Researcher: The target is an HPt domain-containing protein from Moritella.

Target sequence: MNIDISDSLRHFFGRYSEERRLPLYRALVEELVNIHQQTALVDNDEKLNALKHQLKGICRYLSLALDEQINMMATLGQLHCLTDNIYGQVAAIEDEL

Starting minibinder sequence: MSAEEKYLKKVRSVKRELAKKAKSPDAYTAGLGVAFFLALDPEISEEEVRRRALEAVEKAESQ

Modeller: Every structure and outcome here is a computed prediction, not a laboratory measurement.

Researcher: The first mutant is F37D, in the binder's second helix, where F37 has no consistent contact with the target. What happens?

Modeller: It outperforms the starting design in silico by a wide margin and becomes the running best. The aspartate hydrogen-bonds to the target's Y16 and Y61. A carboxylate can accept bonds from tyrosine hydroxyls, which phenylalanine cannot, and that probably explains the gain.

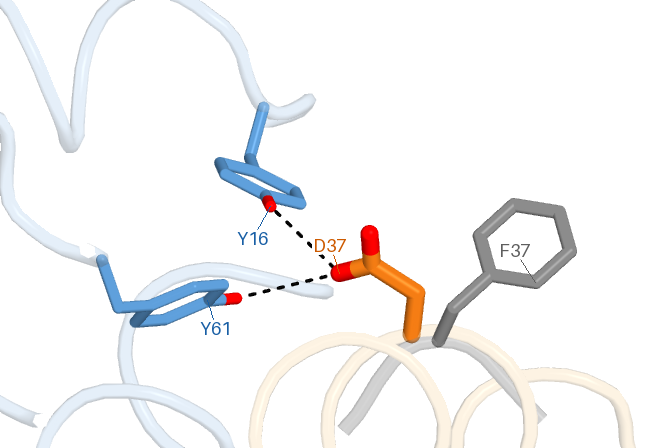
F37D beside target Y16 and Y61, with the old side chain in gray, the new one in orange and target residues in blue. Each close-up shows one of several predicted models, with close polar atoms joined by dashes; only those that persist from model to model count as bonds in the text.

Researcher: Binder K23 sits in a loop and only grazes target H53. What about K23R?

Modeller: The calculation disfavors it, so lysine stays. Arginine keeps the charge and the same marginal contact, while binder L32 loses touch with target Y61. These contacts offer no clear explanation.

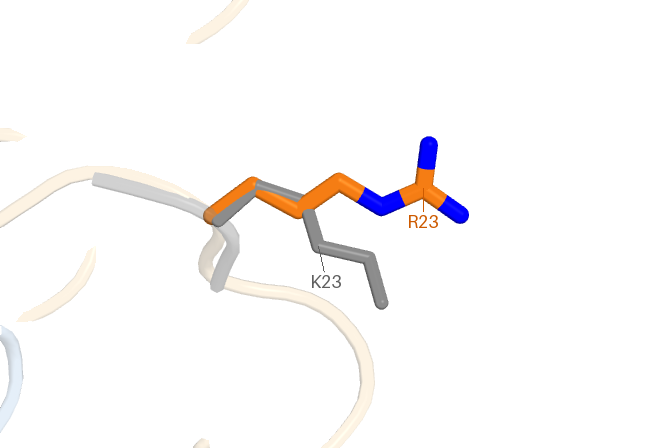
K23R, with no target residue near enough to be drawn.

Researcher: F36, on the binder's second helix, rests against target L24, A27, L28 and Y61. How does F36V fare?

Modeller: It is far inferior by the score. Valine reaches only L24 and Y61, and binder L32 also loses packing. A short, branched side chain probably cannot cover this hydrophobic patch as the ring does.

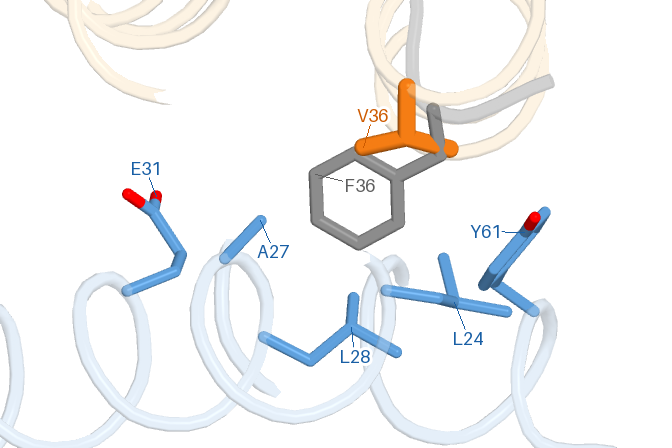
F36V with target L24, A27, L28, E31 and Y61.

Researcher: In the binder's first helix, E4 lies against target P23 and R26, forming a salt bridge with the arginine. What does E4Q do?

Modeller: That replacement is expected to hurt. Glutamine preserves the packing but gives up the salt bridge. Since the two side chains are similar in shape, the negative charge is the likely contribution.

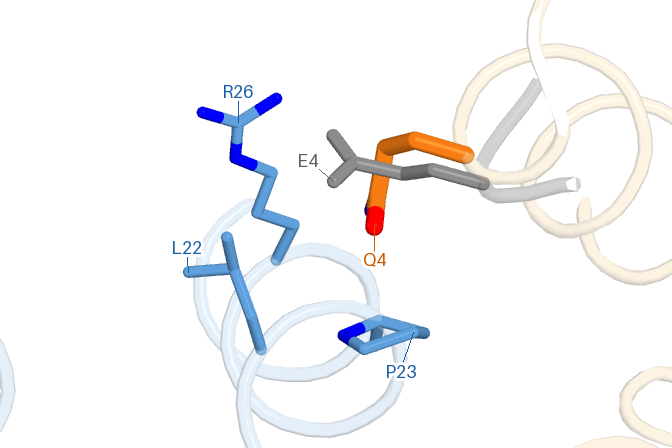
E4Q with target L22, P23 and R26.

Researcher: And Y28V? This tyrosine on the binder's second helix hydrogen-bonds to target E31 and contacts Q54, G57 and I58.

Modeller: The mutant underperforms the running best in silico. Valine still meets Q54 and G57, but the hydrogen bond and the I58 contact disappear. Tyrosine's reach and hydroxyl both seem useful, though this replacement cannot separate them.

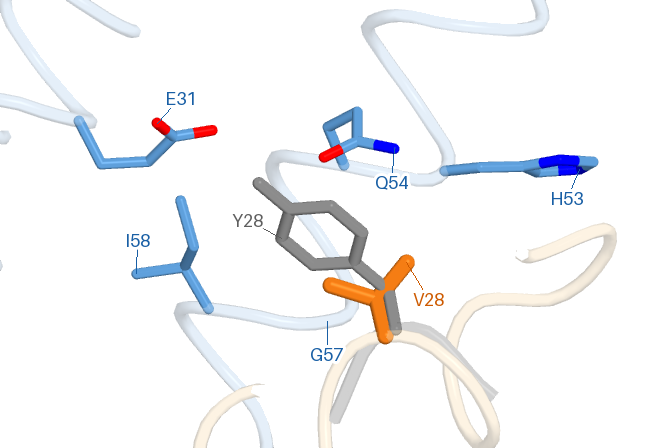
Y28V with target E31, H53, Q54, G57 and I58.

Researcher: A19, in the binder's first helix, just brushes target Q54. How does A19E compare?

Modeller: It is strongly disfavored by the calculation. Glutamate makes only glancing contact with target N34 and Q54, while binder Y28 and L32 lose some packing. A larger, charged group with no partner may disturb the fit nearby.

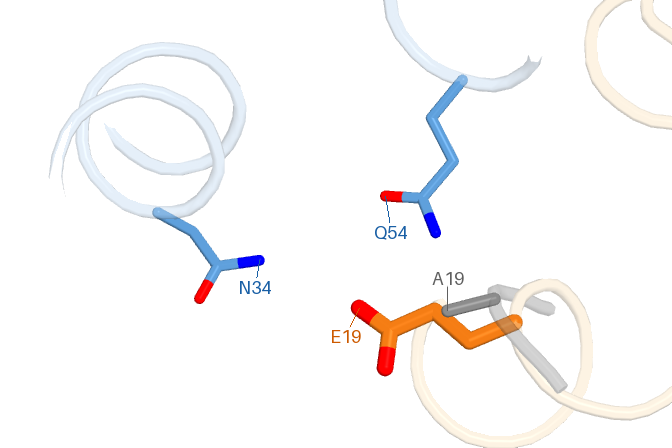
A19E with target N34 and Q54.

Researcher: G33, in the binder's second helix, hardly reaches target Y61. What comes of G33F?

Modeller: It is superior by the score, making F37D/G33F the running best. The ring settles against target G57, I58 and Y61, and binder D26 gains a hydrogen bond to target H53. A hydrophobic side chain plausibly fills space that glycine leaves empty, and replacing glycine may also steady the helix.

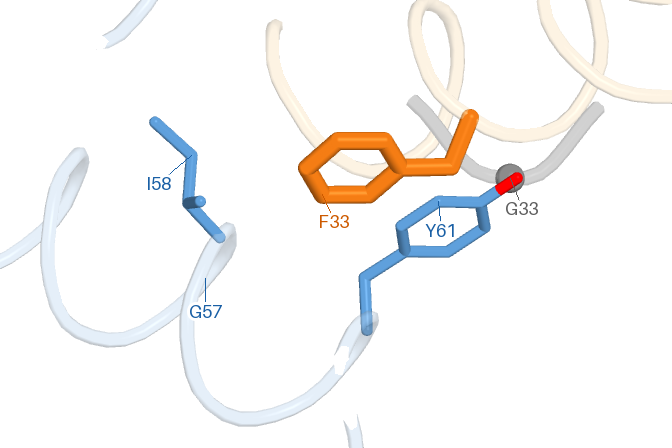
G33F with target G57, I58 and Y61.

Researcher: Binder F36 still covers target L24, A27, L28 and Y61. What about F36L?

Modeller: Leucine is expected to hurt badly, so phenylalanine remains. Like valine, it holds L24 and Y61 but misses A27 and L28. Together the two mutants suggest that being hydrophobic is not enough here, and that the patch needs the breadth of the ring.

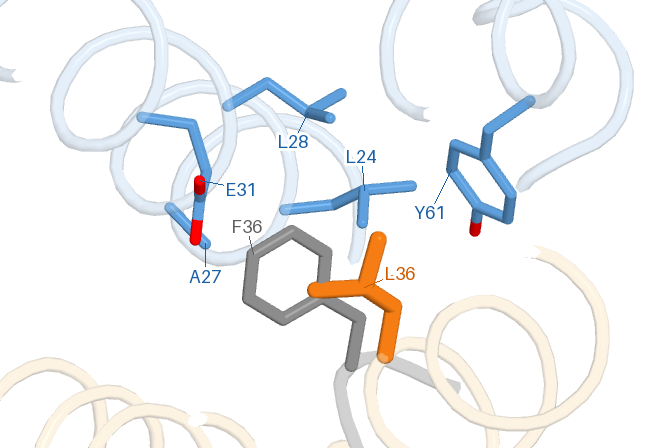
F36L with target L24, A27, L28, E31 and Y61.

Researcher: Y7, on the binder's first helix, leans on target P23, L24 and A27. What is the result of Y7G?

Modeller: It underperforms heavily in silico. The prediction yields no reliable arrangement of the complex, so there are no new contacts to describe. Removing the ring presumably costs packing, and glycine may loosen the helix as well.

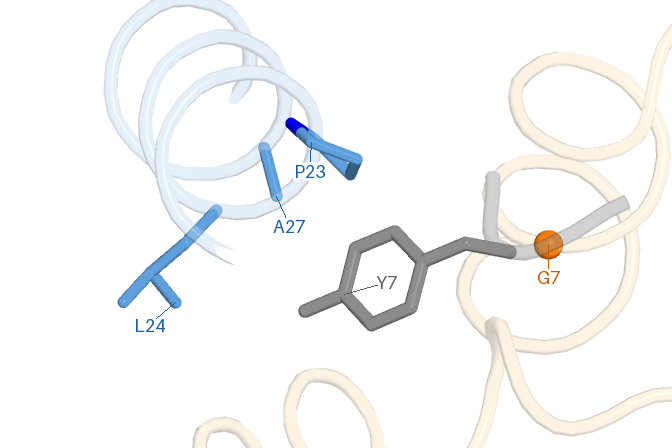
Y7G with target P23, L24 and A27.

Researcher: And Y7F, at that same position against target P23, L24 and A27?

Modeller: The calculation strongly disfavors this too. Phenylalanine retains those contacts, but binder L8 comes away from target R26 and A27, and binder R12 loses its salt bridge to target E30. The hydroxyl may help position the first helix, although no target partner for it is evident.

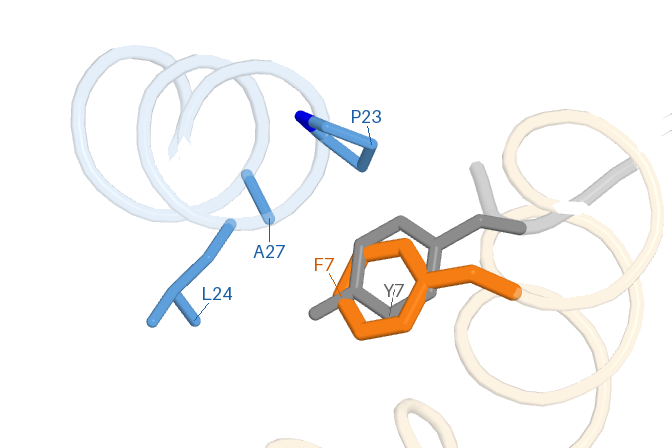
Y7F with target P23, L24 and A27.

Researcher: Binder F33 sits against target G57, I58 and Y61. How does F33W do?

Modeller: By the score, it is much inferior to the running best. Tryptophan keeps only Y61, and the hydrogen bond from binder D26 to target H53 is lost. The double ring may be too bulky for this space, unsettling the neighboring contacts.

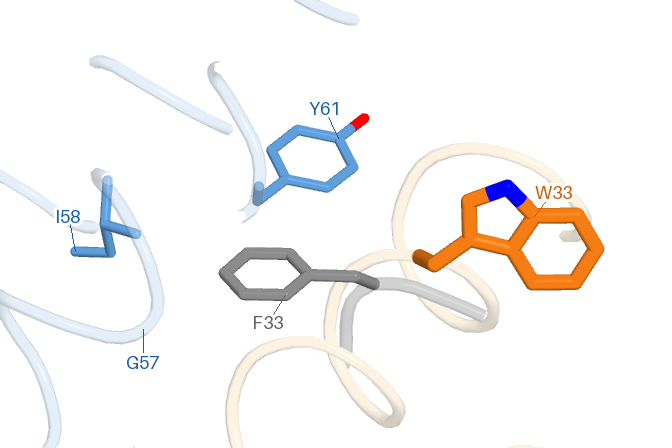
F33W with target G57, I58 and Y61.

Researcher: D41, in a binder loop, has only a faint contact with target R20. What does D41W bring?

Modeller: It is expected to hurt, and aspartate is retained. Tryptophan does pack against R20, so added contact alone is no guarantee of improvement. Losing a negative charge near that arginine could be the cost, but the contacts do not settle it.

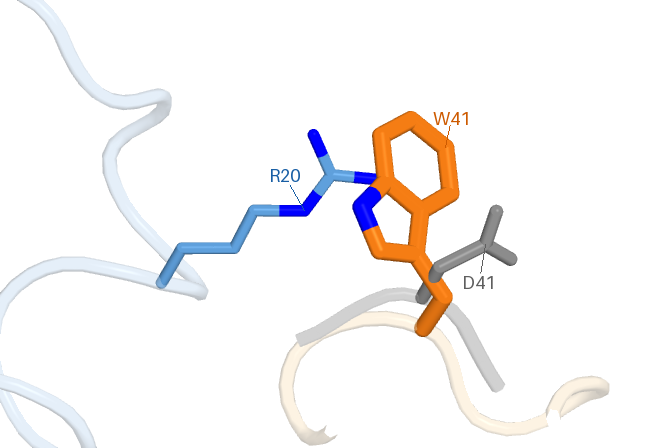
D41W with target R20.

Researcher: K15, in the binder's first helix, forms salt bridges with target E30 and E31. What about K15R?

Modeller: Arginine greatly underperforms lysine in silico. Both bridges survive and packing against E31 is added, so the local contacts do not explain it. Farther away, binder E4 leaves target P23 and binder D26 loses its bond to target H53, so the larger charged group may alter how the binder sits.

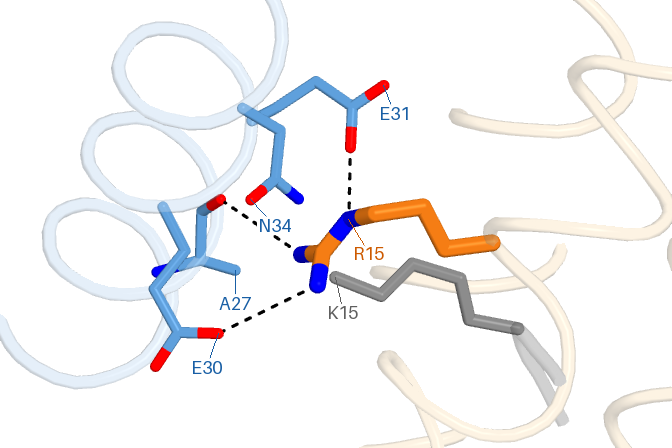
K15R with target A27, E30, E31 and N34.

Researcher: Returning to binder F33 and its contacts with target G57, I58 and Y61, what happens with F33L?

Modeller: The two are about level by the score, and the running best keeps phenylalanine. Leucine touches only Y61, as tryptophan does, so the G57 and I58 contacts appear dispensable. That supports excess bulk as tryptophan's problem and suggests that a moderately sized hydrophobic group is enough.

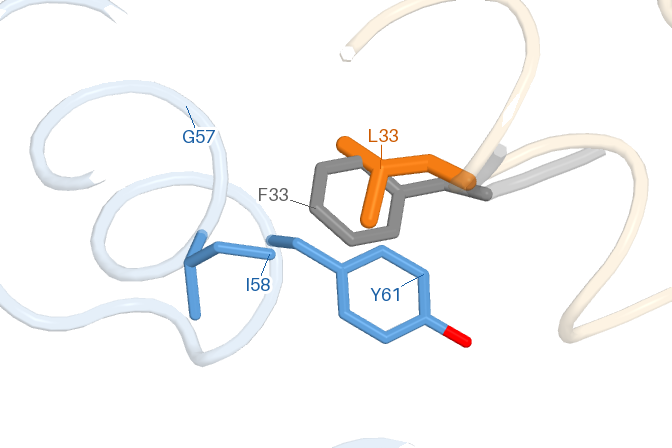
F33L with target G57, I58 and Y61.

Researcher: L8, on the binder's first helix, nestles against target R26 and A27. How does L8Y fare?

Modeller: It is heavily disfavored by the calculation. No dependable binding geometry emerges, which leaves the cause uncertain. The longer, rigid tyrosine may not fit where this helix approaches the target.

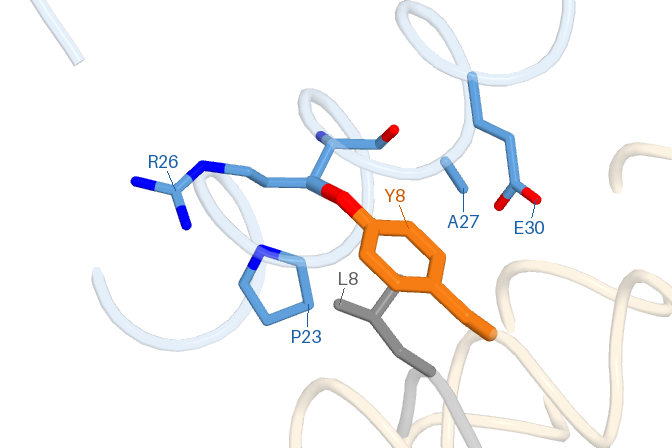
L8Y with target P23, R26, A27 and E30.

Researcher: L32, in the binder's second helix, currently contacts target E31. What is the effect of L32N?

Modeller: It makes little difference in silico, so leucine stays. The binder shifts its position, and asparagine hydrogen-bonds to the backbone of target G57 and rests against Y61. Meanwhile binder K15 loses its bridge to target E30, and binder D26 its bond to target H53. The gains and losses may cancel.

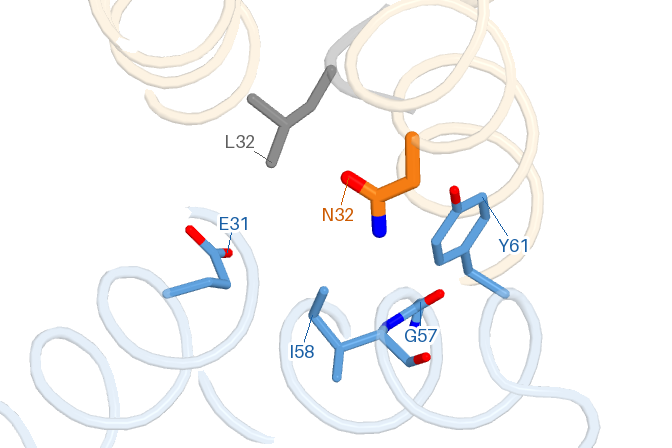
L32N with target E31, G57, I58 and Y61.

Researcher: D26, early in the binder's second helix, both touches and hydrogen-bonds to target H53. What about D26K?

Modeller: That mutant is inferior by the score. Lysine finds no lasting contact with the target. The lost histidine interaction probably contributes, and a positive charge may also be unwelcome near target R60, which pairs with the aspartate in the starting design.

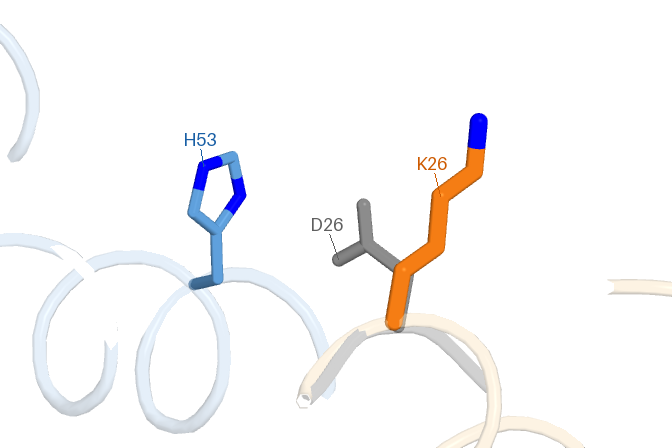
D26K with target H53.

Researcher: T29, a turn along the same binder helix, lies against target Q54. How does T29N compare?

Modeller: The calculation favors it, and it joins the running best. Asparagine exchanges the Q54 packing for a hydrogen bond to the backbone of target H53. Its amide extends farther than threonine's hydroxyl, which probably brings that backbone within reach.

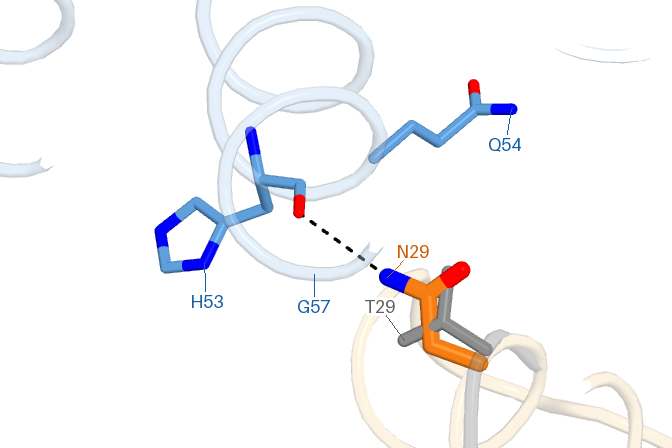
T29N with target H53, Q54 and G57.

Researcher: Which design is best overall?

Modeller: It is T29N/G33F/F37D, which far outperforms the starting design in silico and has a confidently predicted interface.

Final sequence: MSAEEKYLKKVRSVKRELAKKAKSPDAYNAGLFVAFDLALDPEISEEEVRRRALEAVEKAESQ

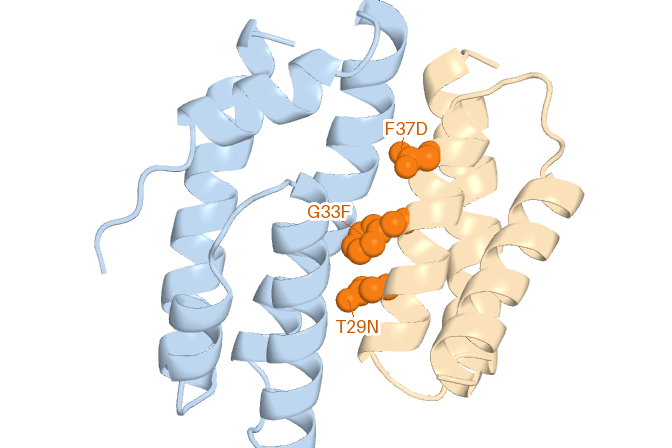
The whole final complex, with the target in pale blue, the binder in pale orange and the side chains of T29N/G33F/F37D as orange spheres.

Researcher: What does this target want from a binder?

Modeller: The predictions favor a hydrophobic center with well-placed polar groups around it. On the binder's second helix, that means phenylalanine at 36 to span target L24, A27, L28 and Y61, and phenylalanine or leucine at 33. Beside these, they favor aspartate at 37 for target Y16 and Y61, with aspartate at 26 and asparagine at 29 for target H53. Position 32 accepts either leucine or asparagine.

On the binder's first helix, they favor tyrosine at 7 and leucine at 8 against the target stretch from P23 to A27. Charges are complementary, with binder E4 facing target R26, and binder R12 and K15 facing the acidic patch of target E30 and E31.

The predictions argue against shrinking binder positions 7, 28 or 36, and against tyrosine at 8 or tryptophan at 33 or 41. They also disfavor removing the charge at 4, adding a negative one at 19 or reversing the one at 26. Even the conservative replacements Y7F, K15R and K23R are expected to hurt, so similar chemistry does not assure a similar fit.